# Refining an antibody Fv against TnpV

The target is the TnpV protein: MSDKINSTGQILPDVRYTDDPEELRLLKKPIGKWGRMWQDWIESTYPGEVDIYVMAAKWQIIPRQIDEKAEKRWFELDELYHRDNPRPSNDFNEILQWETACKLWVENLILKEIIFVRYDVEL

The starting Fv is: VH: QITLKESGPTLVKPTQTLTLTCTFSGFSLSTSVPQDSWIRQPPGKALEWLASIFYSDSRRNNPSLKSRLTVTKDTSKNQVVLTMTNMDPVDTATYYCAREINGFPNPLTSYIWGQGTLVTVSS VL: DIQMTQSPSSLSTSVGDRVTITCRASQDVGNWLAWYQQKPGKAPKLLIYAADNLQSGVASRFSGSGSGTDFTFTISSLQPEDVATYFCQQDIGGTWTFGQGTKLEIK

Predicted starting complex, target first:
Amino acid sequence: MSDKINSTGQILPDVRYTDDPEELRLLKKPIGKWGRMWQDWIESTYPGEVDIYVMAAKWQIIPRQIDEKAEKRWFELDELYHRDNPRPSNDFNEILQWETACKLWVENLILKEIIFVRYDVEL
Amino acid sequence: QITLKESGPTLVKPTQTLTLTCTFSGFSLSTSVPQDSWIRQPPGKALEWLASIFYSDSRRNNPSLKSRLTVTKDTSKNQVVLTMTNMDPVDTATYYCAREINGFPNPLTSYIWGQGTLVTVSS
Amino acid sequence: DIQMTQSPSSLSTSVGDRVTITCRASQDVGNWLAWYQQKPGKAPKLLIYAADNLQSGVASRFSGSGSGTDFTFTISSLQPEDVATYFCQQDIGGTWTFGQGTKLEIK
């Protein structure tokens, strides 16, 4: 998001995107790691689409939605993995391997389902 | 050890709807399955991805065939079903299902494939 | 849509030779790339996943390397049973694209 300058040279504060209360709530938080990762991926892989998201007033909204969705999904998938892959033993090294495998599995699904996704927007 | 088997008609007339079922057998299917996918291969040609369904019930369809494809799953029957409408002779191909496998101790994604089923579209 | 371009399209070489096949993605796919072997009338067999990880039960003469857009598949010493077509495949974002394939033959 770039600042706007009015006809008198003043730097304007943020332009109001939306009257949607949910989007206003999202805009109060900075973009987190998941949302930034999505933006980086779109910018790198589909640079021409960035303008489409900007014109639809979603470039600042979608990454914040992604942050919340990914964080919620992370805990859901983490719980599922441990339910379906029980703790292997009381051995510290086996427990560490087990938790590492869980993390990689969860991250793989979040990347495929949420992060490396092009979202439809209407202009 | 998990095995996959595609089943359905081997001969379909133009304009008809194809329904194929992938049946999974062996190890428990509810726990470590991130996605199931359908792929086809026309005789002598390259592989073409059709659709995938994720653990979360999220879906991805090949954009060139998007409106023709529906993928659903029934975990109680260990089945994933592909429906493809308005079949044409150019759709003659071997159809495969494939399953992503990961979990403890192997955190990285790998795939197993069914043997495939040839579907001929002819008057 | 991400396109995968393989080269060469076909290759004829001798038992014991080193074989190299390349795959180029039209966009950055990270390490989300796999290599498959397919023999006539058979389903594709996964050999390499995540660019450079050997699938369980696959011979150690097979290897992969690369990241981003440029990937290489290698057979260190060609064996008679390696006659097949080889494909690369990307699956970033859960959507798949395959290379056109490389037909490998023995002289």

The site is mostly helical, with hydrophobic residues such as Trp98, Trp105 and Phe116 alongside the charged pair Lys112 and Glu113. Binder residues carry H: (heavy) or L: (light), target residues have no prefix, and numbering is sequential along each chain. All structures and binding effects are a prediction model's plausible guesses, not measurements.

## 1. H:S58H

H:Ser58, in CDR-H2, only grazes Glu113. Under H:S58H, predicted binding is far worse. The variant cannot be placed confidently, so no contacts explain the loss. The starting Fv remains the working design.

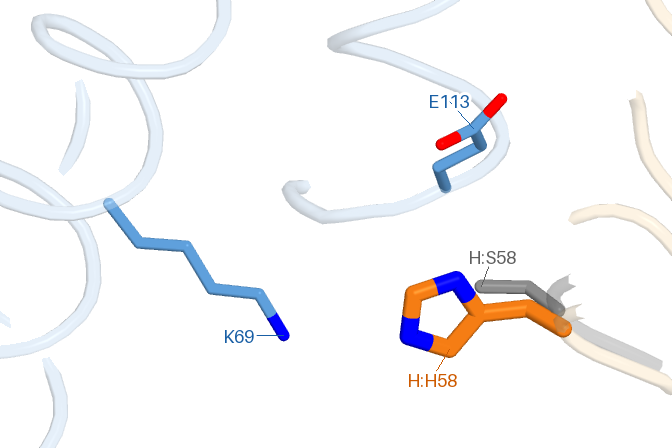
H:S58H overlaid on the earlier pose, with the old side chain gray, the new one orange, and target Lys69 and Glu113 blue. Dashes in these pictures mark polar contacts in a single prediction; the text follows the consensus of the predictions, so the two can differ.

## 2. H:S56N

In the same loop, H:Ser56 hydrogen-bonds to Glu113. For H:S56N, computed binding is lower. No reliable pose emerges, though the longer amide may be unable to reproduce the hydroxyl's bond.

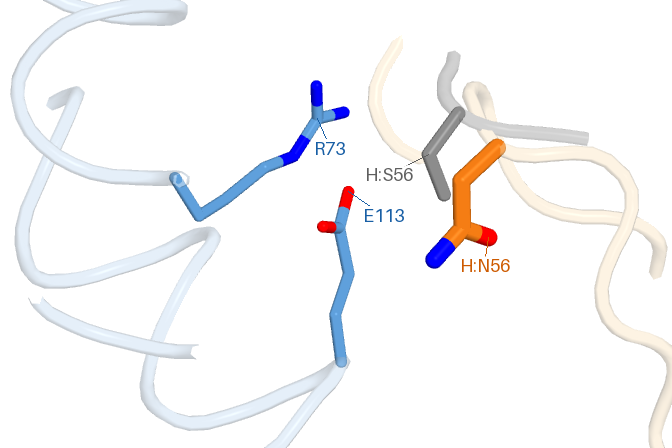
H:S56N beside target Arg73 and Glu113.

## 3. L:G30Y

L:Gly30, in CDR-L1, has no stable target contact. Per the model, binding after L:G30Y moves upward. The tyrosine rests against Phe116, while H:Phe104 gains contact with Asn85 and H:Glu100 loses its hydrogen bond to Asn108. The added aromatic packing probably drives the gain, and this variant becomes the working design.

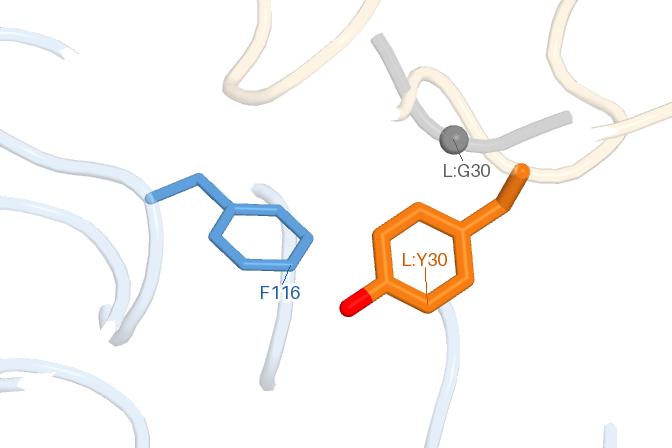
L:G30Y with target Phe116.

## 4. H:F54H

H:Phe54, in CDR-H2, lies against Lys112 and Glu113. Under H:F54H, modelled binding is worse. Histidine only brushes Glu113, and H:Arg60 loses its bond to that residue's backbone, although H:Tyr55 gains contacts with Arg73 and Glu113. A smaller, polar ring likely covers the aliphatic stems of Lys112 and Glu113 less well.

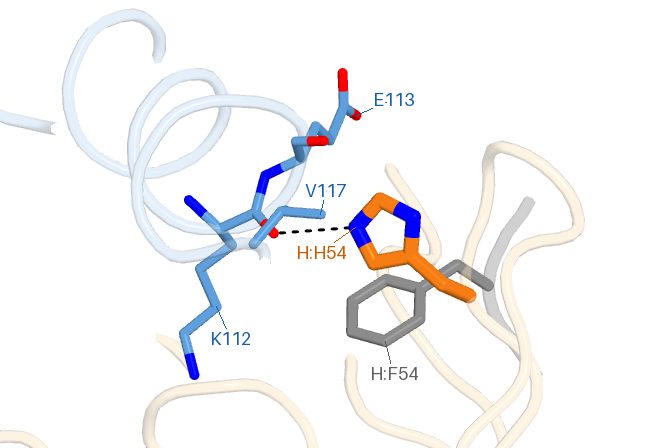
H:F54H near target Lys112, Glu113 and Val117, with the old binder overlaid on the new pose.

## 5. L:G93Q

L:Gly93, in CDR-L3, lightly touches Lys112 and Phe116. For L:G93Q, predicted binding is lower. Glutamine reaches Trp41 and the H:Phe104 backbone bonds to Tyr81, so the contacts do not explain the decline. The loop may need glycine's flexibility.

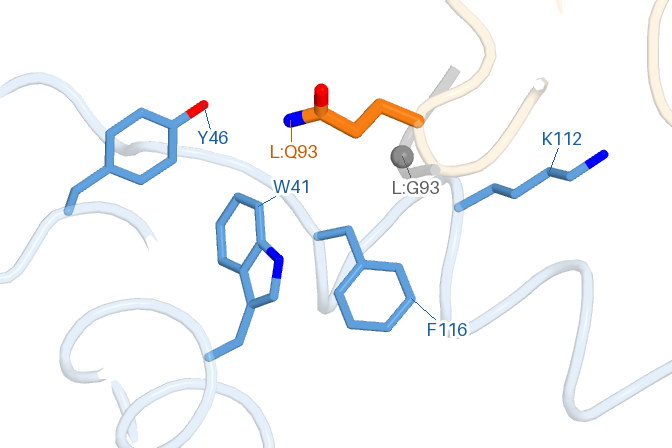
L:G93Q among target Trp41, Tyr46, Lys112 and Phe116.

## 6. H:F104I

In CDR-H3, H:Phe104 packs against Asn85 and Trp98, and its backbone hydrogen-bonds to Asn85. After H:F104I, computed binding moves downward. Isoleucine keeps no lasting contact, which suggests that hydrophobicity is not enough without the ring's reach and flat face.

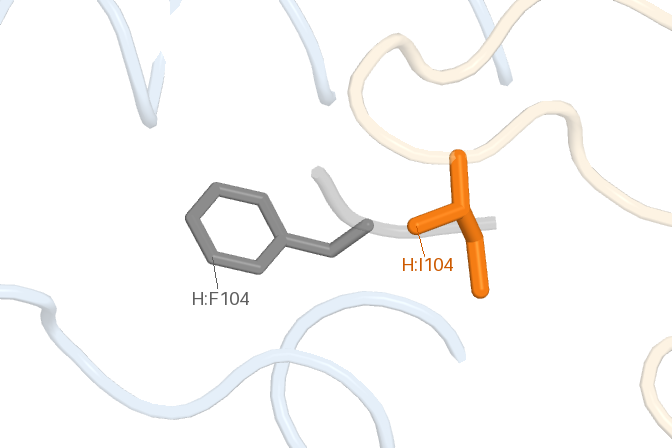
H:F104I, with the old binder overlaid on the new pose and no target residue near enough to draw.

## 7. H:S58K

In the working design, H:Ser58 has no consistent partner. Under H:S58K, binding is predicted to be worse. Lysine lies against Glu113 but also approaches Lys69, and repulsion between the positive charges may outweigh the new contact.

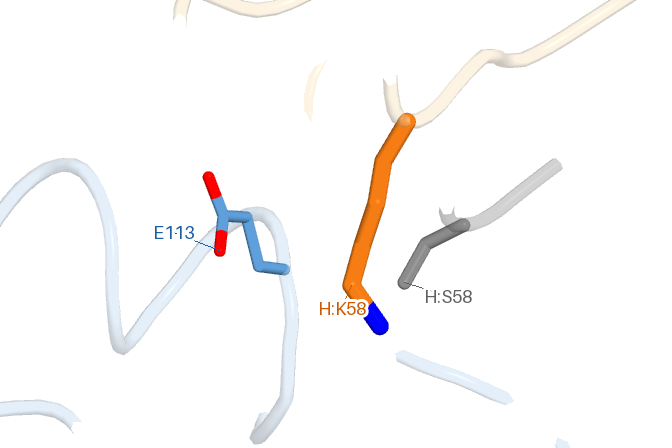
H:S58K beside target Glu113.

## 8. H:S58G

This substitution removes the side chain of the same unengaged serine. For H:S58G, modelled binding is lower. The pose is too uncertain to interpret, but excess bulk cannot account for every loss here. Serine may help shape the loop.

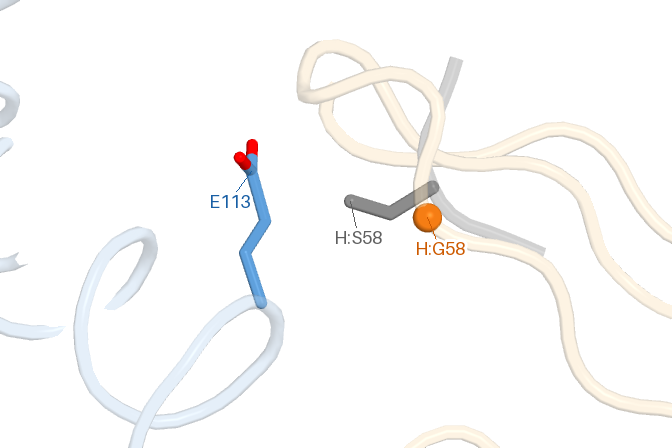
H:S58G overlaid on the earlier pose, near target Glu113.

## 9. L:W32F

L:Trp32, in CDR-L1, sits against Asn108, Leu111, Lys112 and Phe116. Per the model, binding after L:W32F moves upward. Phenylalanine keeps these contacts apart from Leu111. Elsewhere, H:Phe54 loses its packing with Lys112, while hydrogen bonds form from H:Tyr111 to Lys112 and from L:Gln27 to Tyr46. The smaller ring may let neighbouring loops settle closer, and it is carried forward.

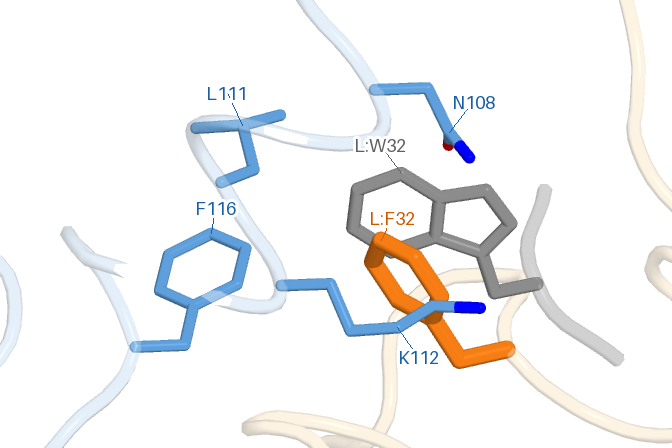
L:W32F with target Asn108, Leu111, Lys112 and Phe116.

## 10. H:Q35L

H:Gln35, in CDR-H1, makes only glancing contact with Lys112. Under H:Q35L, predicted binding is better. Leucine is no more engaged, but H:Phe54 regains Lys112, and H:Ser58 now packs against Glu113 and hydrogen-bonds to it. The benefit seems indirect, perhaps through the positioning of CDR-H2. The substitution joins the working design.

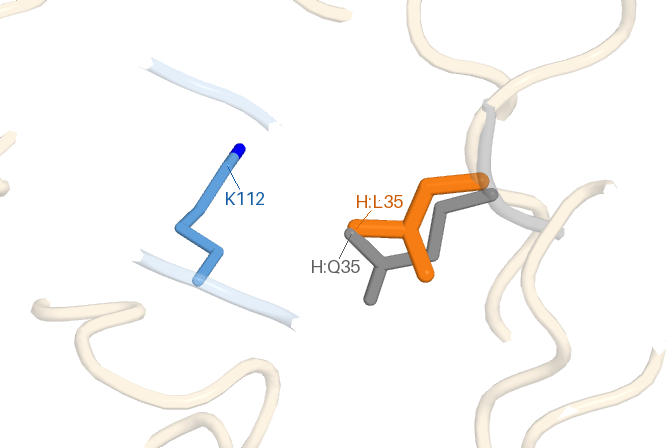
H:Q35L near target Lys112.

## 11. H:F54I

H:Phe54 again covers both Lys112 and Glu113. For H:F54I, computed binding is much lower. Isoleucine retains only Glu113. The bonds from H:Ser56 to Glu113 and H:Ser32 to Asp84 disappear, as does the contact of H:Pro34 with Trp105. As with histidine, the disruption spreads, suggesting that the phenyl ring helps seat the surrounding loops.

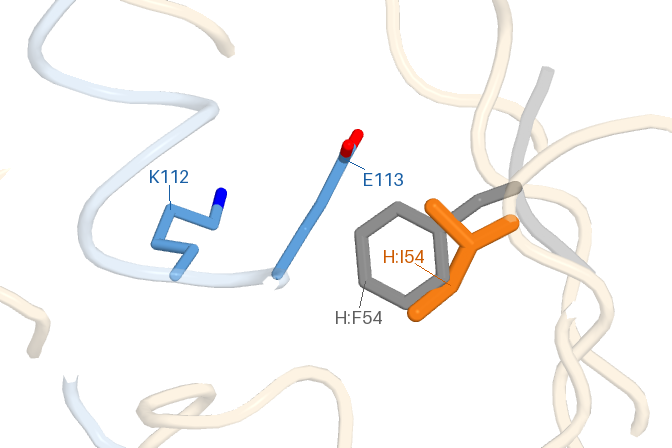
H:F54I with target Lys112 and Glu113.

## 12. H:T31I

H:Thr31, in CDR-H1, skims Asp84. After H:T31I, modelled binding moves neither up nor down. Isoleucine makes the same faint contact, so the position is probably peripheral. Threonine stays.

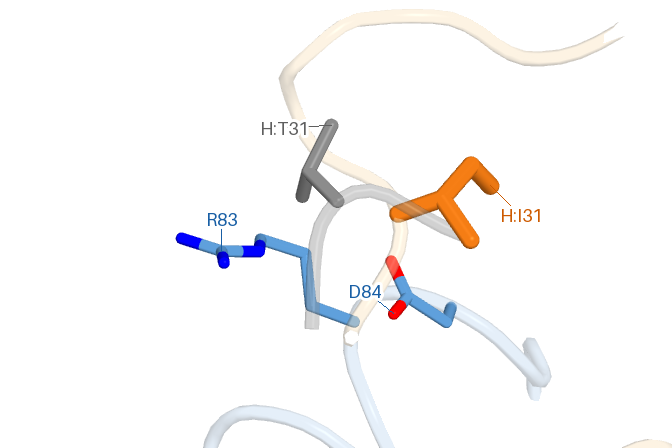
H:T31I near target Arg83 and Asp84.

## 13. H:S32G

Next along the loop, H:Ser32 touches Leu80 and bonds to Asp84 through both backbone and side chain. Under H:S32G, predicted binding is essentially unaffected. Glycine merely grazes Leu80, Arg83 and Asp84. The lost bonds may be worth little because water competes for them. Serine is kept.

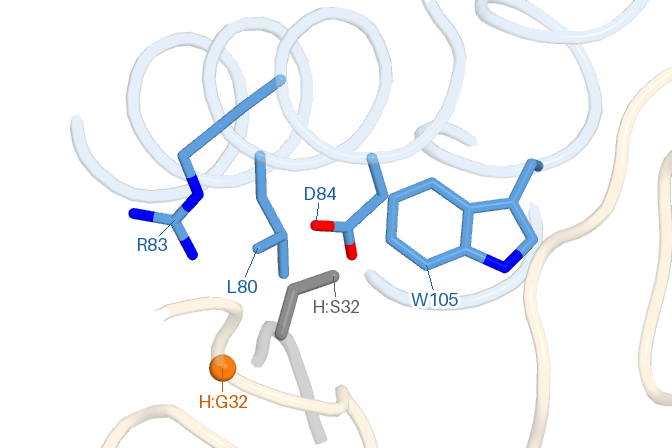
H:S32G with target Leu80, Arg83, Asp84 and Trp105.

## 14. L:Y30F

L:Tyr30 now contacts both Trp41 and Phe116. For L:Y30F, computed binding is steady. Phenylalanine keeps both partners, implying that the ring matters more than the hydroxyl. H:Ser32 loses a bond to Asp84, again without evident cost. The working design retains tyrosine.

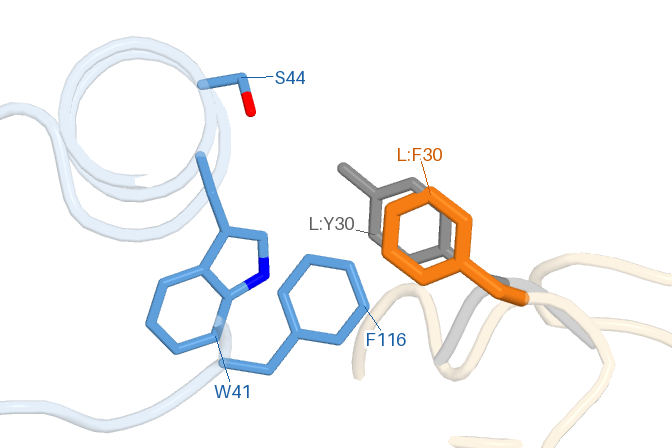
L:Y30F among target Trp41, Ser44 and Phe116.

## 15. H:S58I

H:Ser58 now lies against Glu113 and hydrogen-bonds to it. Per the model, binding after H:S58I moves sharply downward. Isoleucine hardly reaches Glu113, the bonds from H:Ser56 to Glu113 and H:Asn102 to Asn85 break, and H:Pro34 leaves Trp105. A branched hydrocarbon cannot replace the hydroxyl's bond and probably unsettles its neighbours.

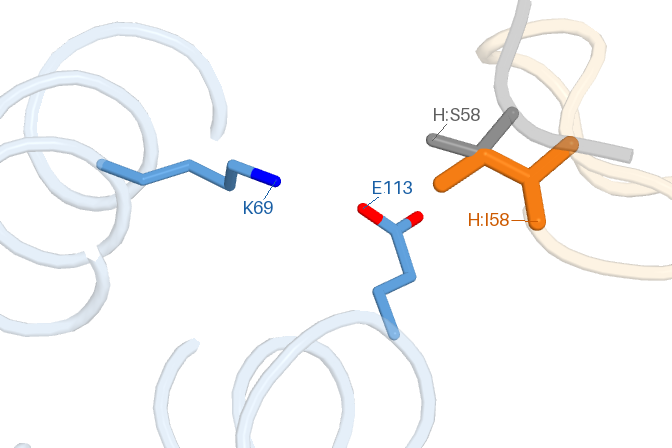
H:S58I beside target Lys69 and Glu113.

## 16. H:E100D

H:Glu100, in CDR-H3, has only marginal contact with Trp105, Leu109 and Lys112. Under H:E100D, predicted binding is about the same. Aspartate brushes Leu109 and Lys112, and H:Thr109 gains a hydrogen bond to Lys112. With the charge preserved, length seems to matter little. Glutamate stays.

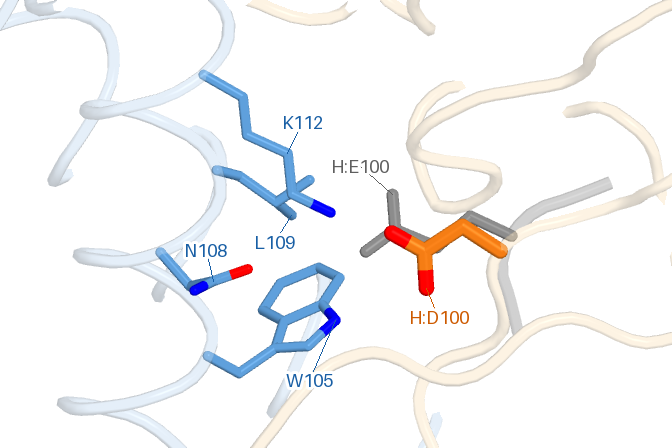
H:E100D with target Trp105, Asn108, Leu109 and Lys112.

## The final design

The best design is L:G30Y + L:W32F + H:Q35L, which is predicted to bind far better than the starting Fv.

Its sequence is: VH: QITLKESGPTLVKPTQTLTLTCTFSGFSLSTSVPLDSWIRQPPGKALEWLASIFYSDSRRNNPSLKSRLTVTKDTSKNQVVLTMTNMDPVDTATYYCAREINGFPNPLTSYIWGQGTLVTVSS VL: DIQMTQSPSSLSTSVGDRVTITCRASQDVYNFLAWYQQKPGKAPKLLIYAADNLQSGVASRFSGSGSGTDFTFTISSLQPEDVATYFCQQDIGGTWTFGQGTKLEIK

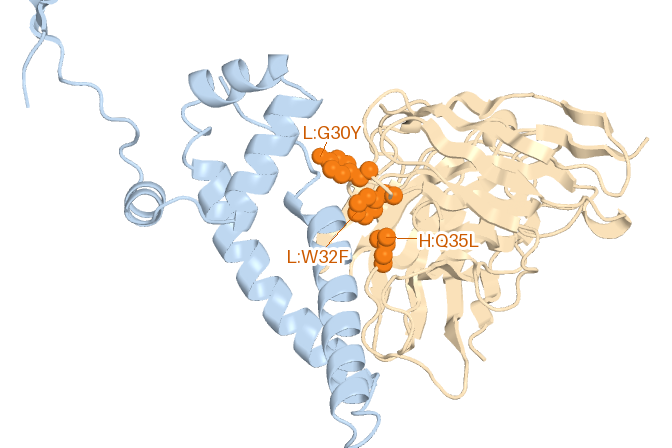
The final complex, with TnpV pale blue, the Fv pale orange and the substituted side chains as orange spheres.

## What TnpV wants from a binder

The predictions favor aromatic rings at the main packing sites: H:Phe54 over Lys112 and Glu113, H:Phe104 by Asn85 and Trp98, and tyrosine or phenylalanine at L:30 against Trp41 and Phe116. At L:32 they prefer phenylalanine to the larger tryptophan, and at H:35 leucine to glutamine, apparently for indirect support.

They also favor small hydroxyl side chains around Glu113, supplied by H:Ser56 and H:Ser58. In the final model, Lys112 forms a salt bridge with L:Asp91 and a hydrogen bond with H:Tyr111, though neither binder position is tested here.

The substitutions to avoid, by these predictions, are histidine or isoleucine at H:54, isoleucine at H:104, glutamine at L:93, and any of the replacements tried for the two CDR-H2 serines, especially histidine or isoleucine at H:58. The changes tried at H:31, H:32 and H:100 are tolerated but bring no expected gain.